# Fitting a nanobody to a bacterial sulfurtransferase

The target, a sulfurtransferase from Gammaproteobacteria: MVSDDVLADLCDENGFLIQAEEWSDDIAEAFAAQEGITLTEAHWELLSLLREYFAAFGDSPANRALVNYTKQQLGTGKGNSIYLMGLFPGSPARVGSRIAGLPKPKNCL

The starting nanobody (VHH): EVQLVESGGGLVQTGDSLRLSCAASGSITHYLSMAWFRQAPGKQRELVARVWFSGNTDYADFAKVRFTISRDTAKQTVYLQMSSLRPEDTAVYYCAVDKYGRLYWGQGTQVTVSS

In silico complex, binder last:
């Protein structure tokens, strides 16, 4: 639905959404498709947690902070690197924050 | 589109308890949070309590001890349990759903607490 050209116009040079108010289901699914991910309910759970984190702390979490926050909020079964990497391969913090329409995490390559 | 209908408001006395309900209709499968706000005459609308999609909760300072937000996801309903009510809690209470940064509001339910 959202084309790659339209998505690129909404993003900065690193592929992150510039205007937070432009975020939607369609934008999230477009980002996910570019990352090779089909969003499931487990993905949406983590995307919402990422946005909750941002609302509370004013920053996107780095990978360690995301693991710890997920452990605190959802338990050790989900709050671990293996689980998060399964949902958002590569860098869960980077990939997850991008799909959630959040700023690039600090110190993330 | 999301429609919200509040209920459970009314006239009560100081010290009473009251439970507000907010039923959502339409699609709310993916949202950021559900919340209660209140607005007393001549004042700005203020957050009372919020429950995030994850289940985590936030409370305004005045609500932390006396009020509890909860939800029933199967019924698409959010509740506000208010106890030890005081005259300063008199306000119109509004339900809100934050869906992807857009707030949807109910029409409000009046709570009046007499001395």
């Amino acid at each position: 639905m959202v084309s790659d050209d339209v998505l690129a116009d909404l993003c900065d040079e690193n592929g992150f959404l510039i205007q937070a108010e432009e975020w939607s289901d369609d934008i999230a699914e477009a980002f996910a498709a570019q990352e090779g991910i089909t969003l499931t309910e487990a993905h949406w759970e983590l995307l919402s947690l990422l946005r909750e984190y941002f609302a509370a702390f004013g920053d996107s979490p780095a990978n360690r902070a995301l693991v710890n926050y997920t452990k605190q909020q959802l338990g050790t079964g989900k709050g671990n690197s293996i689980y998060l990497m399964g949902l958002f391969p590569g860098s869960p913090a980077r990939v997850g924050s991008r799909i959630a329409g959040l700023p690039k995490p600090k110190n993330c390559l | 589109e999301v429609q919200l209908v509040e209920s459970g408001g009314g006239l009560v006395q100081t010290g009473d308890s009251l439970r507000l309900s907010c039923a959502a209709s339409g699609s709310i499968t993916h949202y950021l949070s559900m919340a209660w706000f209140r607005q007393a005459p001549g004042k700005q609308r203020e957050l009372v309590a919020r429950v995030w999609f994850s289940g985590n909760t936030d409370y305004a300072d005045f609500a932390k001890v006396r009020f509890t937000i909860s939800r029933d996801t199967a019924k698409q309903t959010v509740y506000l349990q208010m106890s030890s009510l005081r005259p300063e809690d008199t306000a119109v209470y509004y339900c809100a759903v934050d869906k992807y940064g857009r707030l949807y509001w109910g029409q409000g339910t009046q709570v009046t607490v007499s001395s």

The site was a mostly helical patch of the target, with acidic residues (D25, D26, E41, E45, E52) set among aromatic and greasy ones (W23, W44, L49, Y69, L74). Residues are numbered sequentially along each chain, with no antibody numbering scheme. All structures and outcomes here were computed by a prediction model, and real binding may differ.

Every mutation was made in the nanobody, and each mutant was built on and compared with the best design so far, called the reference. The first reference was the starting sequence, which the model could not place confidently on the target.

## The CDR3 loop

L103->E left predicted binding essentially unchanged. Neither the leucine nor the glutamate version had a reliable pose, so there were no contacts to compare, and L103 stayed.

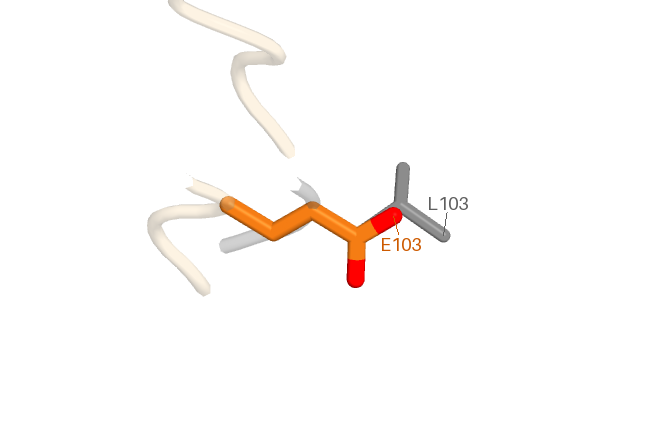
L103->E, with the old side chain gray and the new one orange; target residues are blue in these close-ups, but none is near enough to appear here. The close-ups each come from a single predicted structure, whose polar contacts are dashed; the text counts only contacts that most of the models share.

Y100->R with G101->Q was computed to be unfavorable. Adding positive charge might seem natural for an acidic site, but the placement remained uncertain and offered no explanation.

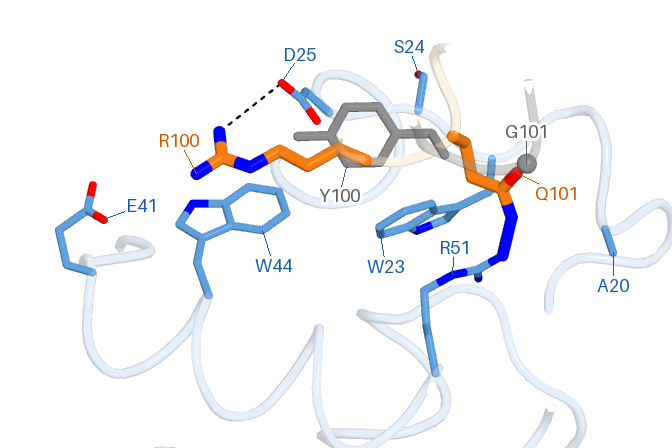
Y100->R and G101->Q, with target residues including W23, S24, D25 and W44.

F53->Y with Y100->G greatly improved predicted binding. A confident pose emerged, with Y53 in CDR2 resting on target E45 and G100 grazing target W23, S24 and D25. Removing a bulky ring may have let CDR3 approach, though the two mutations were not separated. This mutant became the reference.

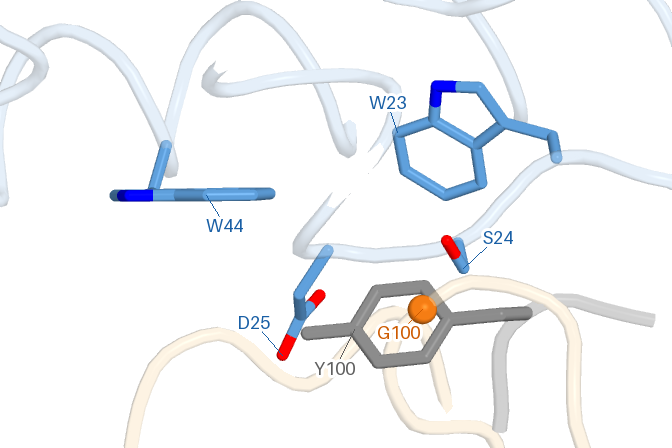
Y100->G, with target W23, S24, D25 and W44.

## CDR1 and CDR2 along the helical face

Y53->L was predicted to be helpful. The tyrosine had leaned on target E45, whereas the leucine settled against S48, and nanobody L32 lost its contact with target R51. A smaller aliphatic side chain probably fitted this stretch of helix more easily. L53 was carried forward.

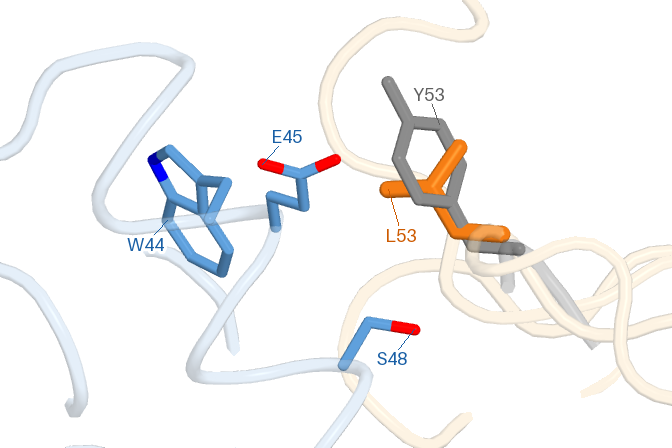
Y53->L, with target W44, E45 and S48.

The CDR1 pair H30->V and S33->Y sharply reduced predicted binding. H30 had lain against target W44. In a shifted pose, V30 touched both E41 and W44 and made a backbone hydrogen bond to S48, while position 33 still had no stable partner. Nanobody L32 moved to target R51 and E52, giving up W23 and both its packing and its backbone bond at S48, which may have been the costly part.

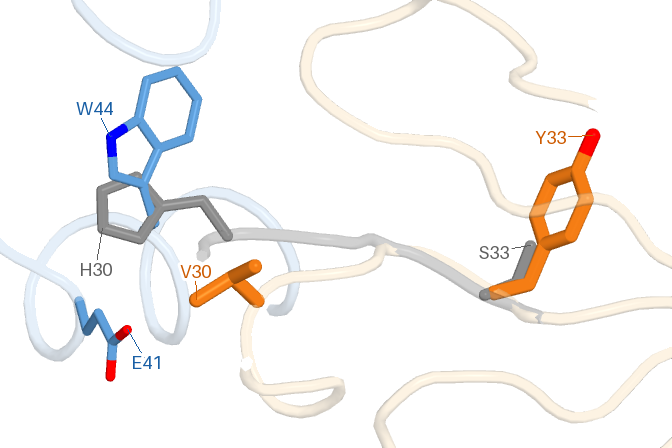
H30->V and S33->Y, with target E41 and W44 and the old nanobody laid onto the new pose.

S54->I was computed to be strongly unfavorable. The serine had hydrogen-bonded to target E52; the isoleucine packed against L49, E52, Q73 and L74, and nanobody N56 gained a hydrogen bond to target Q73. Greasy contact apparently could not make up for crowding a carboxylate and removing its hydroxyl partner.

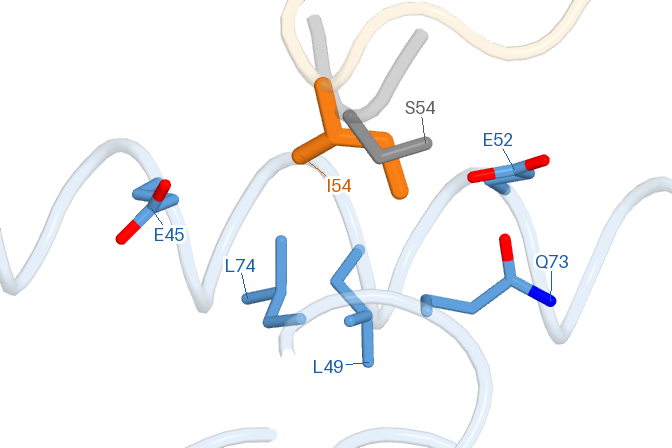
S54->I, with target E45, L49, E52, Q73 and L74.

Predicted binding fell steeply with L53->I and S54->N. The packing on target S48 and the hydrogen bond to E52 gave way to an uncertain pose. Both swaps look conservative, but isoleucine branches closer to the backbone and asparagine is longer than serine, so either could have spoiled the fit.

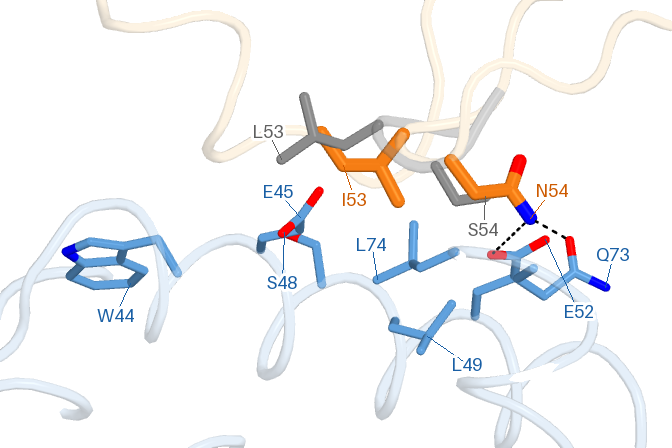
L53->I and S54->N, with target residues including E45, S48, L49 and E52.

H30->I with W52->M was predicted to be very harmful. In the reference, H30 met target W44 and nanobody W52 spread across target R51, E52 and A55. Without these two rings, whose flat faces probably suited those surfaces, the model found no dependable placement.

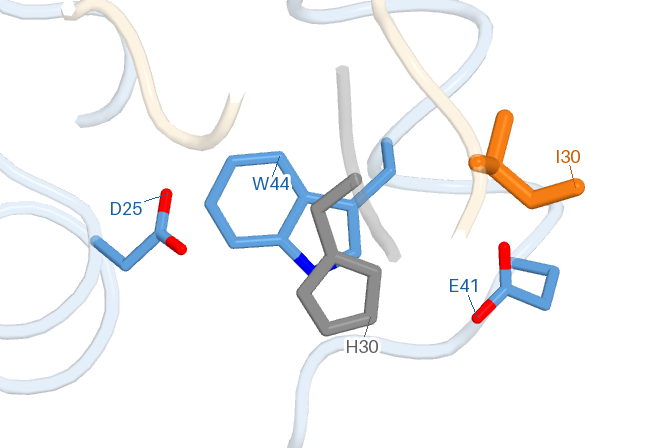
H30->I, with target D25, E41 and W44 and the mutant laid onto the reference pose.

Y31->F with L32->I was computed to be highly favorable. Y31 had no stable contact, and F31 only brushed target S48. I32 kept the leucine's packing on W23 and S48 and its backbone bond to S48, and also reached W44, a good partner for a hydrocarbon side chain.

CDR3 changed too. G100 formed a backbone-to-backbone hydrogen bond with target D25, and R102 gained packing on S24 and a salt bridge to D26, while nanobody K99 lost its salt bridge to D25. A better-seated CDR1 may have helped its neighboring loop settle, though neither mutation can be credited alone. Both entered the reference.

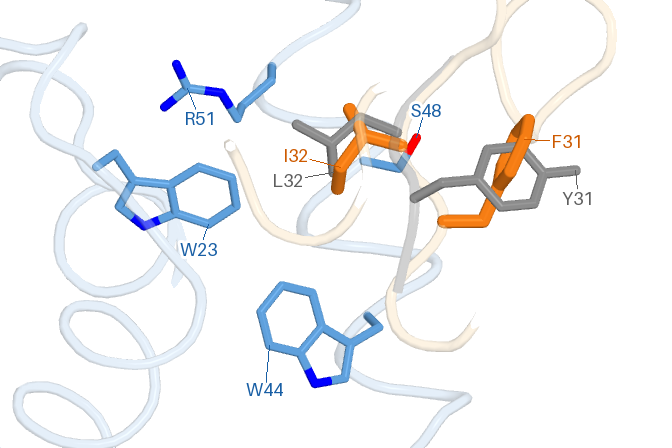
Y31->F and L32->I, with target W23, W44, S48 and R51.

## Across the three loops

N56->T with G100->F reduced predicted binding by a wide margin. T56 kept the asparagine's packing and hydrogen bond at target E52 but swapped Y69 for Q73 as a bonding partner. F100 covered target W23, S24, D25 and W44, without the glycine's backbone bond to D25. Nanobody I32 also lost target W44, suggesting that the new ring intruded on its space.

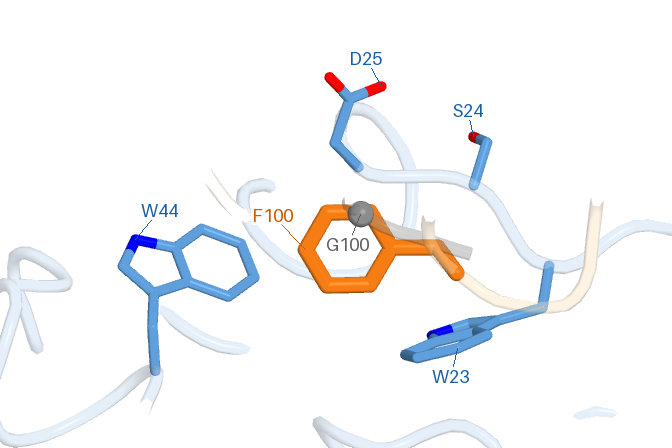
G100->F, with target W23, S24, D25 and W44.

The model predicted H30->F with R102->K to be very harmful. F30 added target E41 to the histidine's contact with W44. R102 had packed on target S24 and formed salt bridges with D25 and D26, but K102 held on to nothing, although nanobody K99 returned to D25. Lysine keeps the charge but lacks arginine's broad guanidinium group, which may be needed to span the aspartates.

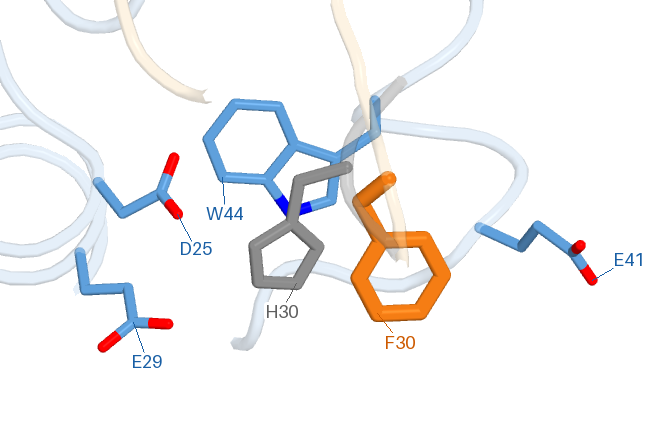
H30->F, with target D25, E29, E41 and W44.

I32->A with N56->I brought a large drop in predicted binding. Alanine offered little to replace I32 against target W23, W44 and S48, and an isoleucine side chain cannot make N56's hydrogen bonds to E52 and Y69. With both changed, the pose became uncertain.

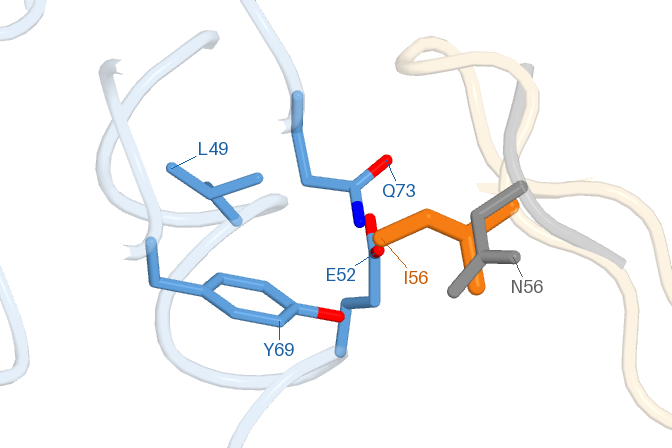
N56->I, with target L49, E52, Y69 and Q73 and the mutant laid onto the reference pose.

G101->S was computed to be unfavorable. The glycine had only skimmed target W23 and S24, while the serine touched E21 and hydrogen-bonded to the backbone of W23. However, nanobody I32 lost both target tryptophans and its backbone bond to S48. The local gain seems to have pulled CDR1 out of place.

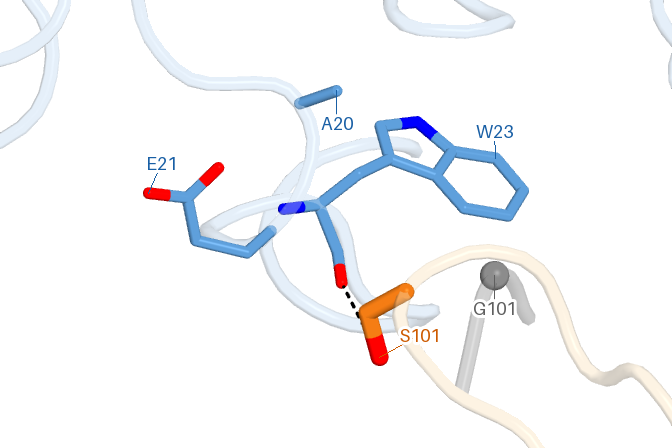
G101->S, with target A20, E21 and W23 and the old nanobody laid onto the new pose.

## Around nanobody positions 53 and 102

T29->M with L53->A greatly reduced predicted binding. Position 29 just grazed target E41 with either side chain. L53, which in this reference packed on both E45 and S48, became an alanine with no lasting contact, and nanobody I32 came away from target W44 and S48. The shortened side chain is the likelier cause, though it was not tested alone.

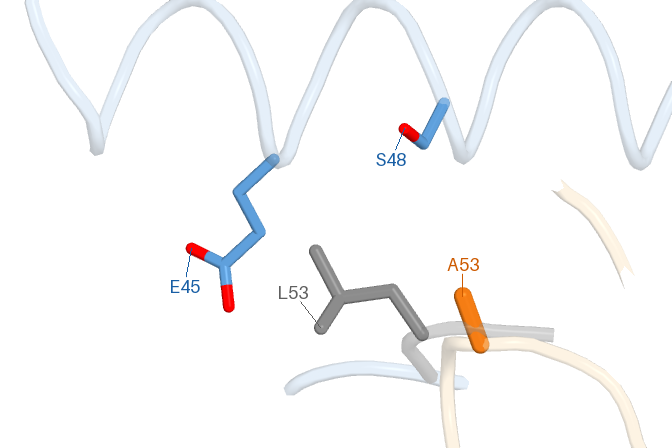
L53->A, with target E45 and S48.

L53->H with R102->Y was strongly unfavorable in the prediction. H53 kept target S48 but lost E45, and the uncharged Y102 replaced none of the arginine's contacts. Nanobody I32 lost target W44 and its backbone bond to S48, and nanobody W52 lost target R51, so the disturbance reached all three loops.

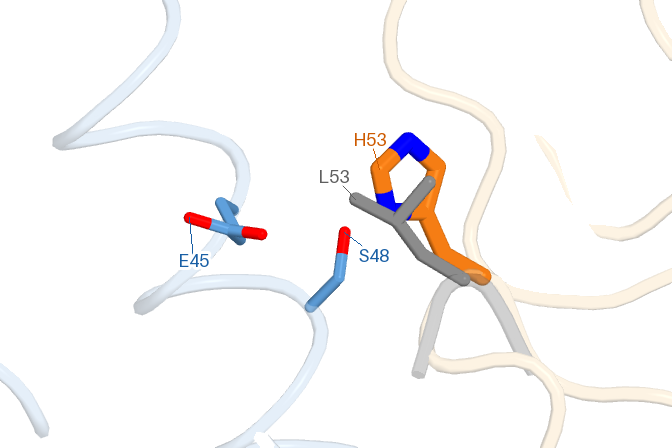
L53->H, with target E45 and S48.

R102->G on its own was predicted to be very harmful. The packing on target S24 and the salt bridges to D25 and D26 disappeared with the side chain. Nanobody K99 again paired with D25, but that evidently did not substitute for the arginine.

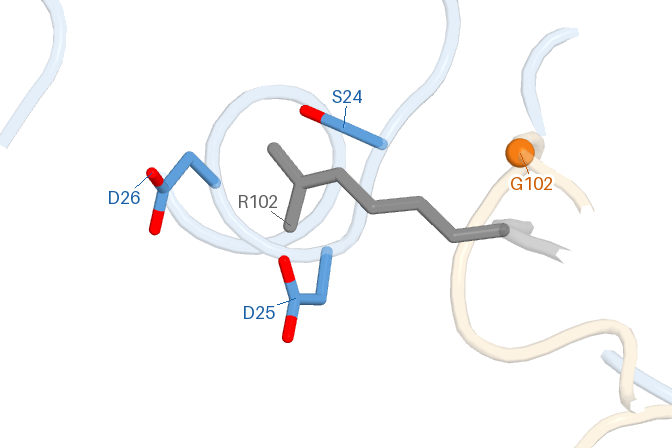
R102->G, with target S24, D25 and D26.

With L53->D and S54->N, predicted binding was severely reduced. The reference's contacts with target E45, S48 and E52 gave way to a pose the model could not settle. An aspartate this close to target glutamates would probably be repelled, but S54->N may also have contributed.

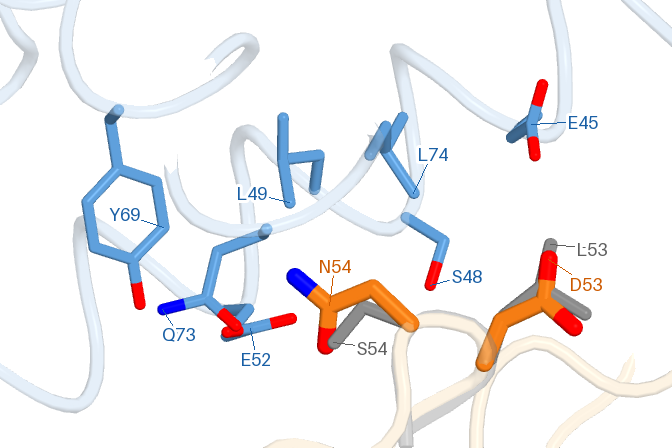
L53->D and S54->N, with target residues including E45, S48 and E52 and the mutant laid onto the reference pose.

R102->Q was computed to be unfavorable, though less so than glycine at this position. The glutamine made light contact with target S24 and, being neutral, formed no salt bridge to D25 or D26. Its length may have preserved a little of the arginine's fit.

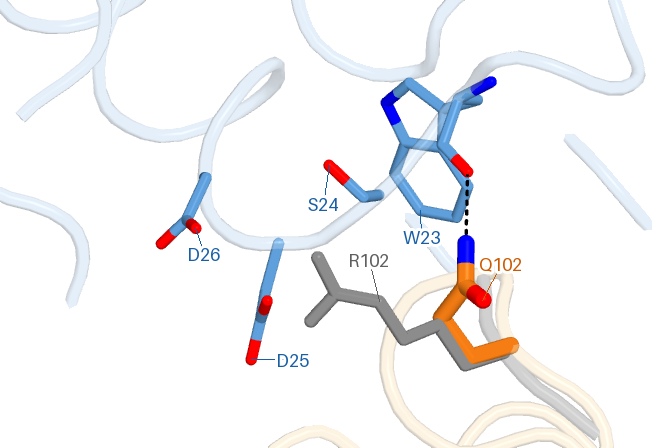
R102->Q, with target W23, S24, D25 and D26.

## What this surface asks of a binder

The best design overall carried Y31->F, L32->I, F53->L and Y100->G. It had a confident modelled interface and far better predicted binding than the start.

Its sequence: EVQLVESGGGLVQTGDSLRLSCAASGSITHFISMAWFRQAPGKQRELVARVWLSGNTDYADFAKVRFTISRDTAKQTVYLQMSSLRPEDTAVYYCAVDKGGRLYWGQGTQVTVSS

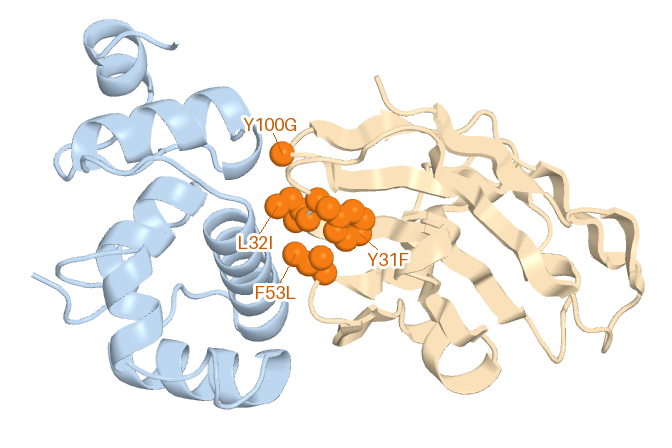
The final complex, with the target pale blue, the nanobody pale orange and side chains that differ from the start as orange spheres.

The predictions favor a hydrophobic center, with nanobody I32 against target W23, W44 and S48, and a medium aliphatic side chain, L53, against E45 and S48. Nanobody H30 and W52 flank these, lying on target W44 and on R51, E52 and A55, although both were only ever changed in pairs.

At the edges, the predictions favor specific polar partners. Target E52 is best served by the small hydroxyl of S54 and the amide of N56, which also reaches Y69. Target D25 and D26 call for arginine at nanobody position 102, alongside glycines at 100 and 101 that leave room for a backbone bond to D25.

The predictions argue against bulk at 54, 100 or 101, against a tiny or acidic residue at 53, and against replacing R102. Extra contacts at a mutated position often came with poorer predicted binding, especially when the residue at 32 lost its seat.